Sixteen Rounds...  (Please discard this stray opening line; the document starts below.)

Residue Replacements in an Antibody Against a Glutaredoxin Family Protein

The target is a glutaredoxin family protein from Ornithinibacillus, possibly one domain of it.

Target sequence: MGQIEEDSFMDLQITVYISDNCKYCQRVLDMLNESNVRYEVKNVTQEKNFMKELQGQGIFGTPATYIHRNDHFILGLQTEKLKKVLNIK

Starting antibody, heavy and light variable domains, with residues counted sequentially along each chain: VH: EVKLVESGGGLVQPGGSLRLACATSGFTFSDYTMSWVRQPPGKALEWLGFIQSKDFLYTTEYSASVKGRFTISRDNSQSSLYLQMNTLRAEDSATYYCARQPEYGDPYFEYWGQGTLVTVSA VL: DIVMTQSPSSLAVSAGEKVTMNCKSSQSLYNSKLGINFLAWYQQKPGQSPKLLIYWASTRHSGVPDRFTGSGSGTDFALTISSVQAEDLAVYYCKQGNVPFTFGGGTKLEIK

A model of the two together, with the target as the first chain:
């Protein structure tokens, strides 16, 4: 079962808003993958409704990581803040 | 070194049109959201609108005061920002500034040009 | 649109004095999802373009002297200059960072 590690790790809902030409988006995704954190991706360049979701929150750049449990966004490449919120080392 | 230089200001009659330019250098222009801000003589600053970076498909937002009359555009091959002003009114008389927002599009203006004066007079 | 009200409209102080000027917004500028107040301060010296001083209510922009301090949260914000110097002669504007962006009317600081 490919989900056993994720089920025993943390029950987090995370959405990462990315764009096609995003300098730091892959680095955020790599960090989440290395930490076995499940996430949903919303590409704002490919789906304009996702762009409007960010803009409605006052966010005009990517990456933007939304942590549903906390109702909180982390902007850009803030690795230490992401690790703290996700309770990872 | 980041530089922003506005040009194209001058005297114009009410109902007329004018196109302002902002020549930029010292950064990768397409990566940044750019704003226009104006200031009537002796009065406060007023934000007019912005055009977003490549990542946000260069989408625009405008203040209610200019929406429908002014158009913001960019030429990324020339690292230049433009403001097309149509149906000009006396209350549009101001110094017009271009400004650069930070890389992640945070809502503040790190760099400003020197401004260009527009006078709309009957 | 969010209305920004600055007070006083002008003030004059002697060099070395402490100055506090205020900025009030018609709605909270605290974005709870980001943990940030969307408030910035700009300085405009006579004949010059504006210059960023403070962003996120209290973070000094690079190169800004530490005598400039931003404070406040929600709807009430202040800019304090701990020991005013002659080169601080300017108009100070606050700006809120929700679209559409709006500025306050400015506070003109004069040095006696």

Both the structures and the effects on binding described here were computed, not measured in an experiment.

Round 1. Two replacements were made in the starting design, the first reference: heavy tyrosine 104 to phenylalanine, in CDR-H3, and light glycine 35 to leucine, in CDR-L1. Heavy Tyr104 had packed against target Tyr24 and Gly76, while light Gly35 had only grazed target His72. Together they were predicted to leave binding about unchanged, so the starting design remained the reference. Phe104 kept its old contacts, added target Pro63, and gained a hydrogen bond between its backbone and that of target Gly61. Leu35 packed against His72, but the backbone of light Lys33 lost a hydrogen bond to the same residue. Gains and losses may have roughly cancelled.

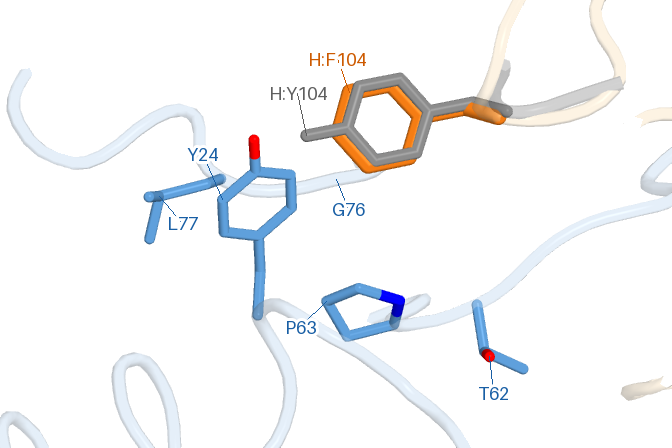
Close-up of heavy tyrosine 104 to phenylalanine, with the old side chain gray, the new one orange and target residues, including Tyr24, Pro63 and Gly76, blue. Here and below, any dashes link polar atoms that lie close in one sampled model; the text goes by what most predictions agree on, which may be fewer bonds.

Round 2. The replacements were heavy phenylalanine 56 to aspartate, in CDR-H2, and heavy tyrosine 104 to arginine. Phe56 had packed against target Val44, Met51, Gln55, Phe60 and Gly61, and Tyr104 against Tyr24 and Gly76. The pair was predicted to impair binding severely, and the reference stood. The model offered no trustworthy placement, so new contacts cannot be read. A likely reason is that two charged side chains took the place of two aromatic ones at largely nonpolar contacts; their separate shares are unknown.

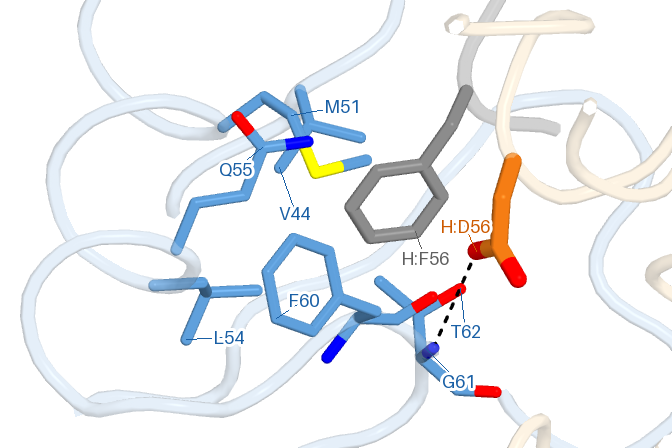
Close-up of heavy phenylalanine 56 to aspartate, with target Val44, Met51, Gln55 and Phe60 among the residues drawn.

Round 3. Three replacements came together: heavy aspartate 55 to leucine and heavy threonine 59 to glutamine, both in CDR-H2, and light lysine 33 to serine, in CDR-L1. Asp55 had hydrogen-bonded to target Ser19, and its backbone to target Thr45. Thr59 had made only slight contact with Met51 and Gln55. Lys33 had formed a salt bridge with target Asp71 and packed against Gln57 and Phe73. A large predicted loss of binding followed, and the reference was kept. No reliable arrangement emerged. Serine cannot replace lysine's positive charge opposite Asp71, which may have contributed, but the three effects cannot be separated.

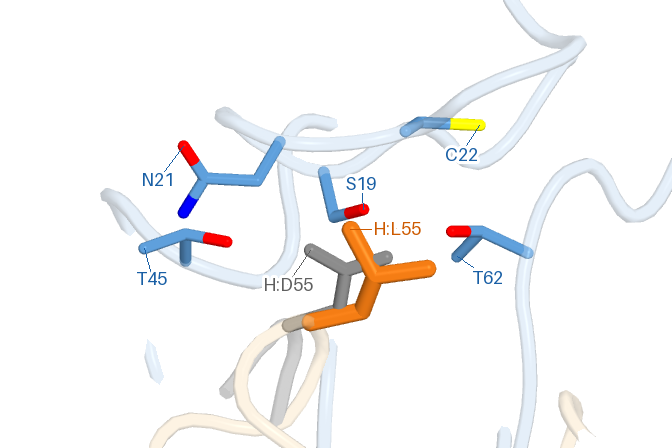
Close-up of heavy aspartate 55 to leucine, laid onto the earlier design's pose, with target Ser19, Asn21, Thr45 and Thr62 drawn.

Round 4. Here heavy tyrosine 104 went to aspartate and light leucine 34, in CDR-L1, to glycine. Tyr104 had touched Tyr24 and Gly76; Leu34 had packed against target Ile59, Phe73 and Leu75. Binding was predicted to be far weaker, so the reference did not change. The new side chains again had no dependable position. Glycine has no side chain to fill leucine's nonpolar role, and aspartate brings charge in place of an aromatic ring; either or both could explain the loss.

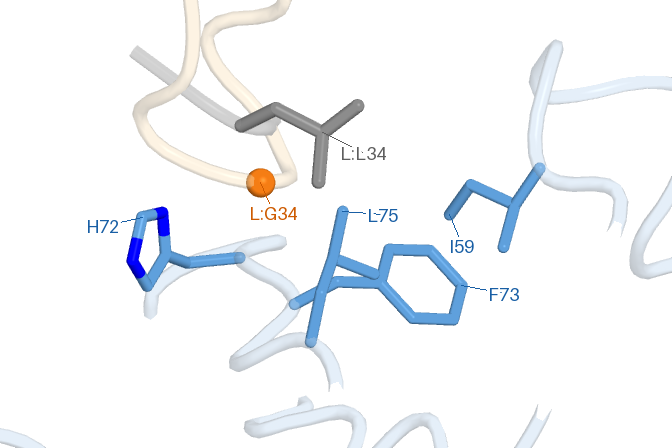
Close-up of light leucine 34 to glycine, with target Ile59, His72, Phe73 and Leu75 drawn.

Round 5. The replacements were heavy phenylalanine 50 to isoleucine and heavy threonine 59 to arginine, both in CDR-H2, and light glycine 35 to histidine. Phe50 had packed against target Phe60, whereas Thr59 and Gly35 had made only marginal contacts. This trio was predicted to impair binding greatly, and the reference stayed in place. Arg59 now packed against Met51 and His35 against His72, but Ile50 held no lasting contact with the target. Losing an aromatic partner for Phe60 is one plausible cause, though the other two changes may also have mattered.

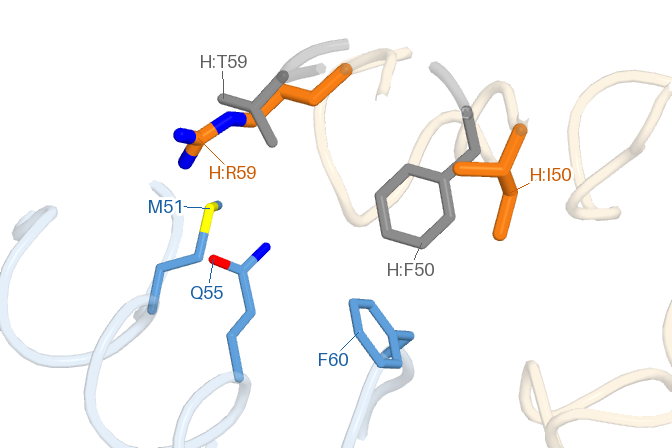
Close-up of heavy threonine 59 to arginine and heavy phenylalanine 50 to isoleucine, with target Met51, Gln55 and Phe60 drawn.

Round 6. Heavy glutamine 52 to asparagine, in CDR-H2, was combined with heavy tyrosine 104 to phenylalanine and light glycine 35 to leucine. Gln52 had hydrogen-bonded to target Gln55 and packed against Phe60; the other two had their starting contacts. The combination was predicted to improve binding and became the new reference. Phe104 packed against Tyr24, Thr62 and Gly76 and bonded backbone to backbone with Gly61, while Leu35 packed against His72. Because the last two replacements alone had been neutral in round 1, asparagine 52 appears to have made the difference. Its contacts do not explain why, since it touched Gln55 and Phe60 only lightly.

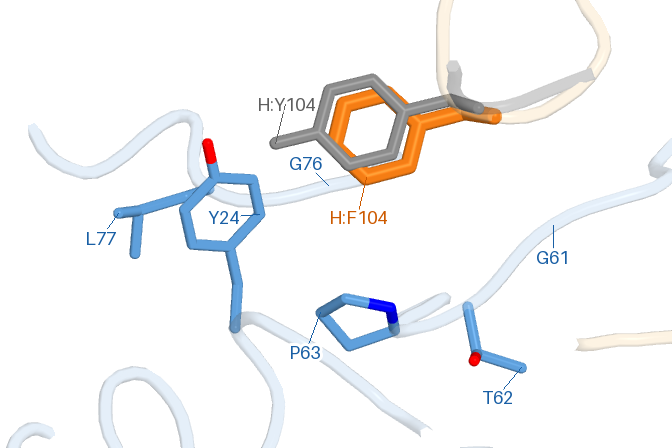
Close-up of heavy tyrosine 104 to phenylalanine in the round 6 combination, with target Tyr24, Gly61, Thr62 and Gly76 among the residues drawn.

Round 7. On this new reference, heavy lysine 54, in CDR-H2, went to histidine and heavy phenylalanine 104 to serine. Lys54 had packed against target Asn21, and Phe104 against Tyr24, Thr62 and Gly76. The pair was predicted to impair binding, and the reference was retained. His54 made only light contact with Asp20 and Asn21; Ser104 did little more with Phe60 and Gly61. Small, polar serine probably could not replace the broad aromatic surface of phenylalanine, although histidine 54 may share the blame.

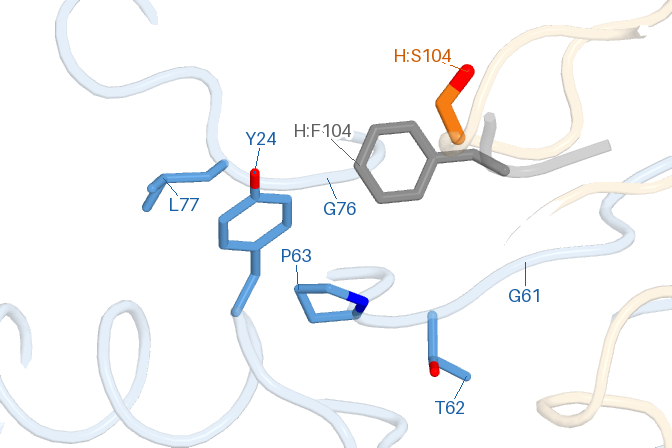
Close-up of heavy phenylalanine 104 to serine, with target Tyr24, Gly61, Thr62 and Gly76 among the residues drawn.

Round 8. The replacements were heavy leucine 57 to aspartate, in CDR-H2, and heavy glutamate 103 to glycine, in CDR-H3. Leu57 had packed against Thr45 and Met51, and Glu103 had formed a salt bridge with target Lys23. Predicted binding fell sharply, leaving the reference as it was. Asp57 formed a new salt bridge with target Lys48, but Gly103 kept no stable contact. The new charge pairing apparently did not make up for the lost nonpolar packing and the lost Lys23 bridge, whose shares remain unresolved.

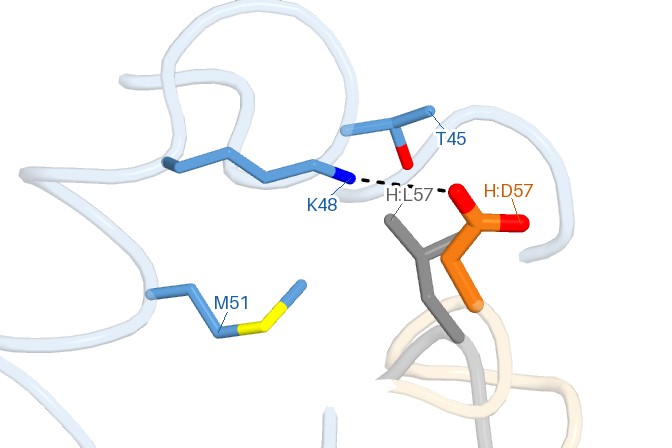
Close-up of heavy leucine 57 to aspartate, with target Thr45, Lys48 and Met51 drawn.

Round 9. Three positions changed: heavy phenylalanine 56 to tyrosine, light serine 32 to aspartate, in CDR-L1, and light valine 99 to isoleucine, in CDR-L3. Phe56 had packed against Met51, Leu54, Gln55, Ile59, Phe60 and Gly61; Ser32 had no settled contact; Val99 had packed against Phe60. Together they were predicted to impair binding, so the reference was unchanged. Yet Tyr56 kept most of its packing and hydrogen-bonded to the backbone of Ile59, Ile99 still met Phe60, and Asp32 came only slightly near Asp71 and His72. The contacts do not explain the loss.

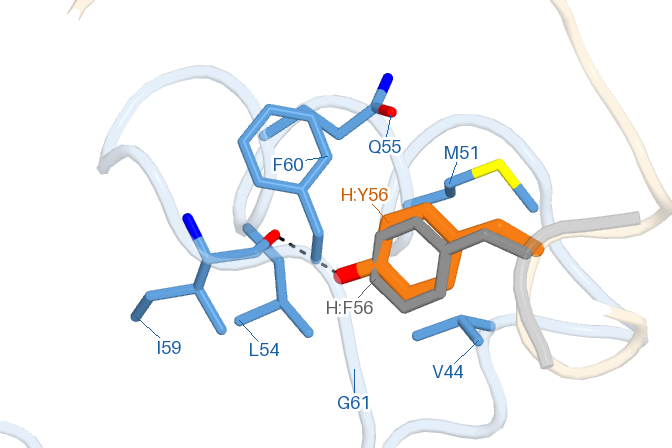
Close-up of heavy phenylalanine 56 to tyrosine, with target Met51, Gln55, Ile59 and Phe60 among the residues drawn.

Round 10. Heavy phenylalanine 50 to isoleucine, heavy asparagine 52 to isoleucine and light leucine 34 to valine were tried together. Phe50 had packed against Phe60, Asn52 had touched Gln55 and Phe60 lightly, and Leu34 had packed against Ile59 and Leu75. The trio was predicted to impair binding, and the reference held. Ile52 now packed against Phe60 and Val34 kept both partners, but Ile50 lost its contact, as in round 5. Heavy Phe104 also lost Thr62 and its Gly61 backbone bond. Losing the aromatic ring at position 50 may have contributed.

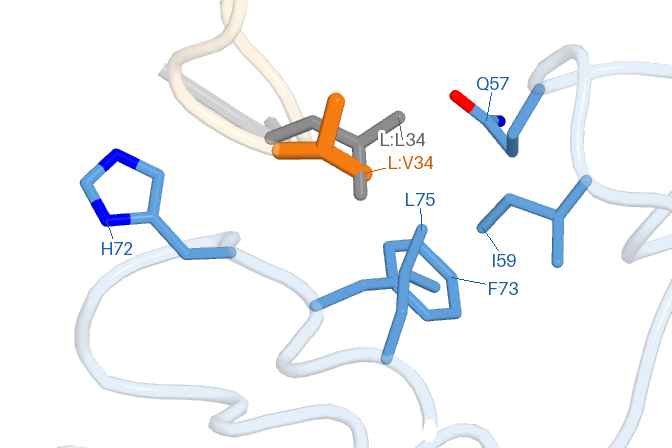
Close-up of light leucine 34 to valine, with target Ile59, Phe73 and Leu75 among the residues drawn.

Round 11. The replacements were heavy leucine 57 to asparagine and heavy glutamate 103 to alanine. Leu57 had packed against Thr45 and Met51, and Glu103 had bridged to Lys23. A large predicted loss of binding resulted, and the reference remained. Asn57 only brushed Thr45, while Ala103 had no consistent contact. Polar asparagine is a poor substitute for leucine beside Met51, a likely factor here as in round 8, but position 103 changed both times.

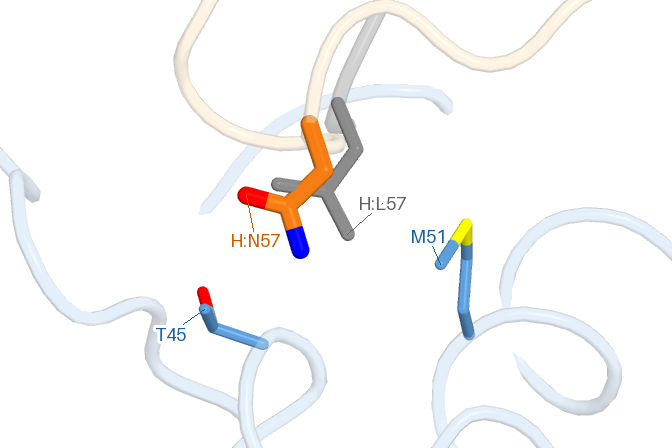
Close-up of heavy leucine 57 to asparagine, with target Thr45 and Met51 drawn.

Round 12. Heavy aspartate 55 went to serine and light leucine 35 to asparagine. In this reference, Asp55 had hydrogen-bonded to Ser19 and to both the side chain and backbone of Thr62, and Leu35 had packed against His72. The two were predicted to impair binding, so the reference was kept. Ser55 held the Ser19 bond, and its backbone bonded to Thr45, but the Thr62 bonds were gone; Asn35 scarcely met His72. The lost contacts at both positions may account for the result.

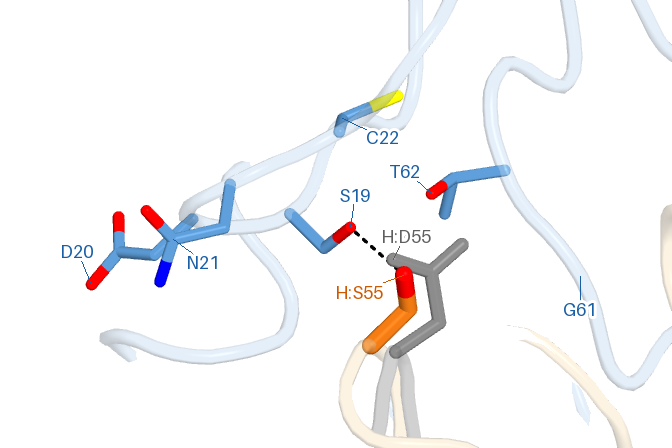
Close-up of heavy aspartate 55 to serine, with target Ser19, Asn21 and Thr62 among the residues drawn.

Round 13. The replacements were heavy phenylalanine 56 to arginine and heavy phenylalanine 104 to tyrosine. Phe56 had packed against six target residues, including Met51, Gln55 and Phe60; Phe104 had packed against Tyr24, Thr62 and Gly76. The prediction was a severe loss of binding, and the reference stood. The model could not place the new side chains with confidence. Tyrosine and phenylalanine at 104 had seemed nearly interchangeable in round 1, so the charged arginine at 56 is the likelier cause.

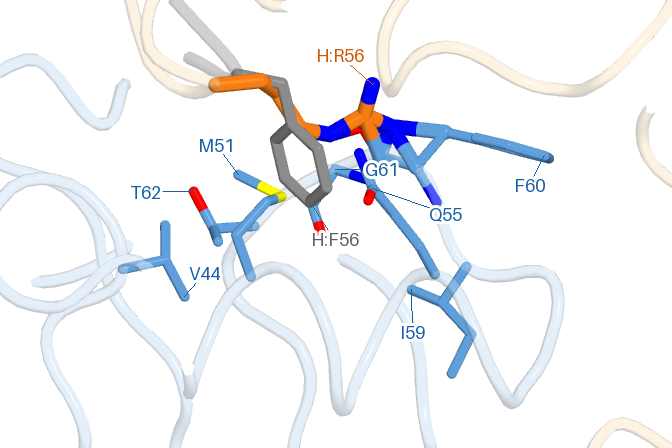
Close-up of heavy phenylalanine 56 to arginine, with target Met51, Gln55, Ile59 and Phe60 among the residues drawn.

Round 14. Three replacements were combined: heavy phenylalanine 104 to aspartate, light lysine 33 to arginine and light leucine 35 to glycine. Phe104 had its packing on Tyr24, Thr62 and Gly76, Lys33 its salt bridge with Asp71, and Leu35 its contact with His72. Binding was predicted to be far weaker, and the reference did not move. Arg33 kept the salt bridge and added a hydrogen bond to Gln57. Asp104 kept only its backbone bond with Gly61, and Gly35 hardly reached His72. The loss of aromatic packing at 104 is a likely contributor.

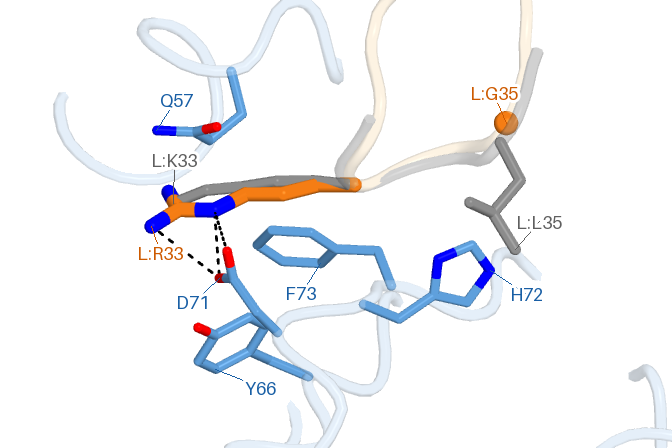
Close-up of light lysine 33 to arginine and light leucine 35 to glycine, with target Gln57, Asp71, His72 and Phe73 among the residues drawn.

Round 15. Heavy aspartate 55 went to tyrosine and heavy glutamate 103 to glutamine. Asp55 had hydrogen-bonded to Ser19 and Thr62, and Glu103 had bridged to Lys23. This pair was predicted to improve binding and became the new reference. Tyr55 packed against Ser19 and target Cys22, with a backbone hydrogen bond to Ser19, and Gln103 packed against Tyr24. Phe104 lost Thr62 and its Gly61 backbone bond. Tyrosine's larger surface may have helped, but the two replacements were not tested apart.

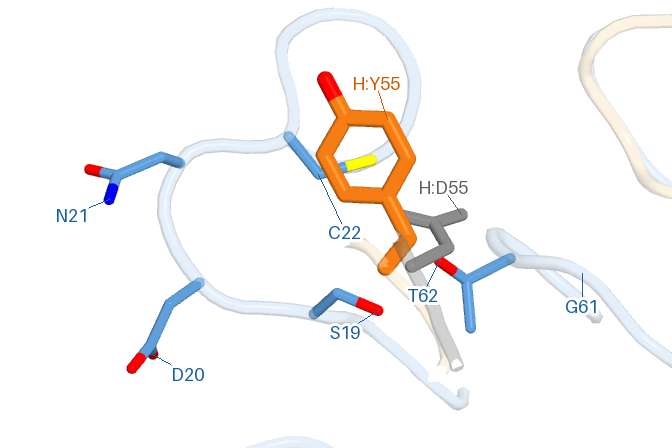
Close-up of heavy aspartate 55 to tyrosine, with target Ser19, Cys22 and Thr62 among the residues drawn.

Round 16. The replacements were heavy aspartate 106 to glutamate, in CDR-H3, and light isoleucine 36 to valine, in CDR-L1. Asp106 had only skimmed target Leu75, and Ile36 had no firm contact with the target. They too were predicted to improve binding, and the design became the reference. Glu106 packed against Leu75, as did heavy Phe104, while Val36 still touched nothing consistently. Glutamate's longer side chain probably helped it reach Leu75, though valine's part is unknown.

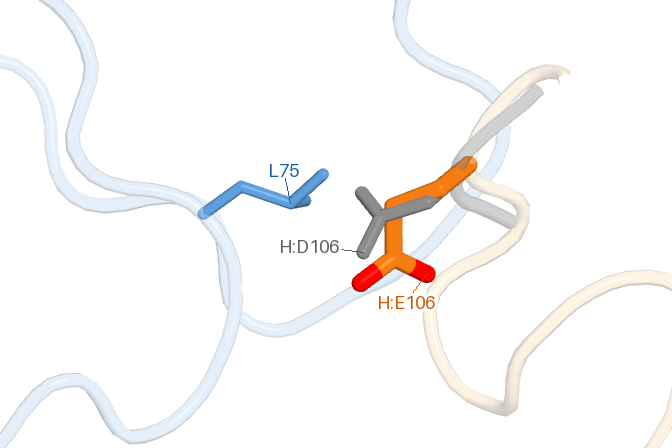
Close-up of heavy aspartate 106 to glutamate, with target Leu75 drawn.

The round 16 design was the overall best, with predicted binding far better than that of the starting design. It carries heavy Asn52, Tyr55, Gln103, Phe104 and Glu106, and light Leu35 and Val36.

Final sequence: VH: EVKLVESGGGLVQPGGSLRLACATSGFTFSDYTMSWVRQPPGKALEWLGFINSKYFLYTTEYSASVKGRFTISRDNSQSSLYLQMNTLRAEDSATYYCARQPQFGEPYFEYWGQGTLVTVSA VL: DIVMTQSPSSLAVSAGEKVTMNCKSSQSLYNSKLLVNFLAWYQQKPGQSPKLLIYWASTRHSGVPDRFTGSGSGTDFALTISSVQAEDLAVYYCKQGNVPFTFGGGTKLEIK

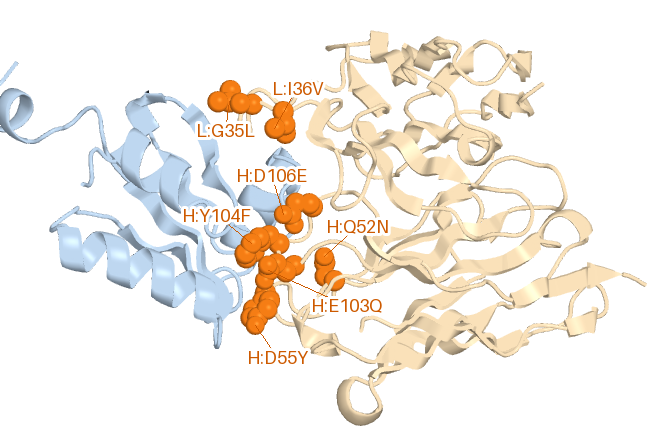
The whole final complex, with the target pale blue, the antibody pale orange and the side chains that differ from the start shown as orange spheres.

For this target, the predictions favor a heavy chain that presents aromatic and nonpolar side chains. Phe56 has the widest contacts, around Met51, Gln55 and Phe60; aspartate and arginine there accompanied severe losses, and even tyrosine came with a plain one. Phe50 suits Phe60 better than isoleucine appears to. Leu57 belongs beside Thr45 and Met51, where aspartate and asparagine both fared badly, always with position 103 changed too. At 104, an aromatic residue is favored over serine, aspartate or arginine.

Other positions are more tentative. Asparagine 52 looks helpful for reasons the contacts do not show. Tyrosine 55 and glutamine 103 did well as a pair, which suggests that the Lys23 salt bridge is dispensable. Glutamate 106 offers contact with Leu75.

On the light chain, the predictions favor a positive charge at 33 facing Asp71, leucine at 34 near Ile59 and Phe73, and leucine at 35 against His72. What to avoid, above all, is charge at heavy 56, 57 or 104, and the loss of side-chain bulk where the antibody meets the target's nonpolar residues. Most replacements were tested in combination, so these lessons are guides to expected binding, not proof of it.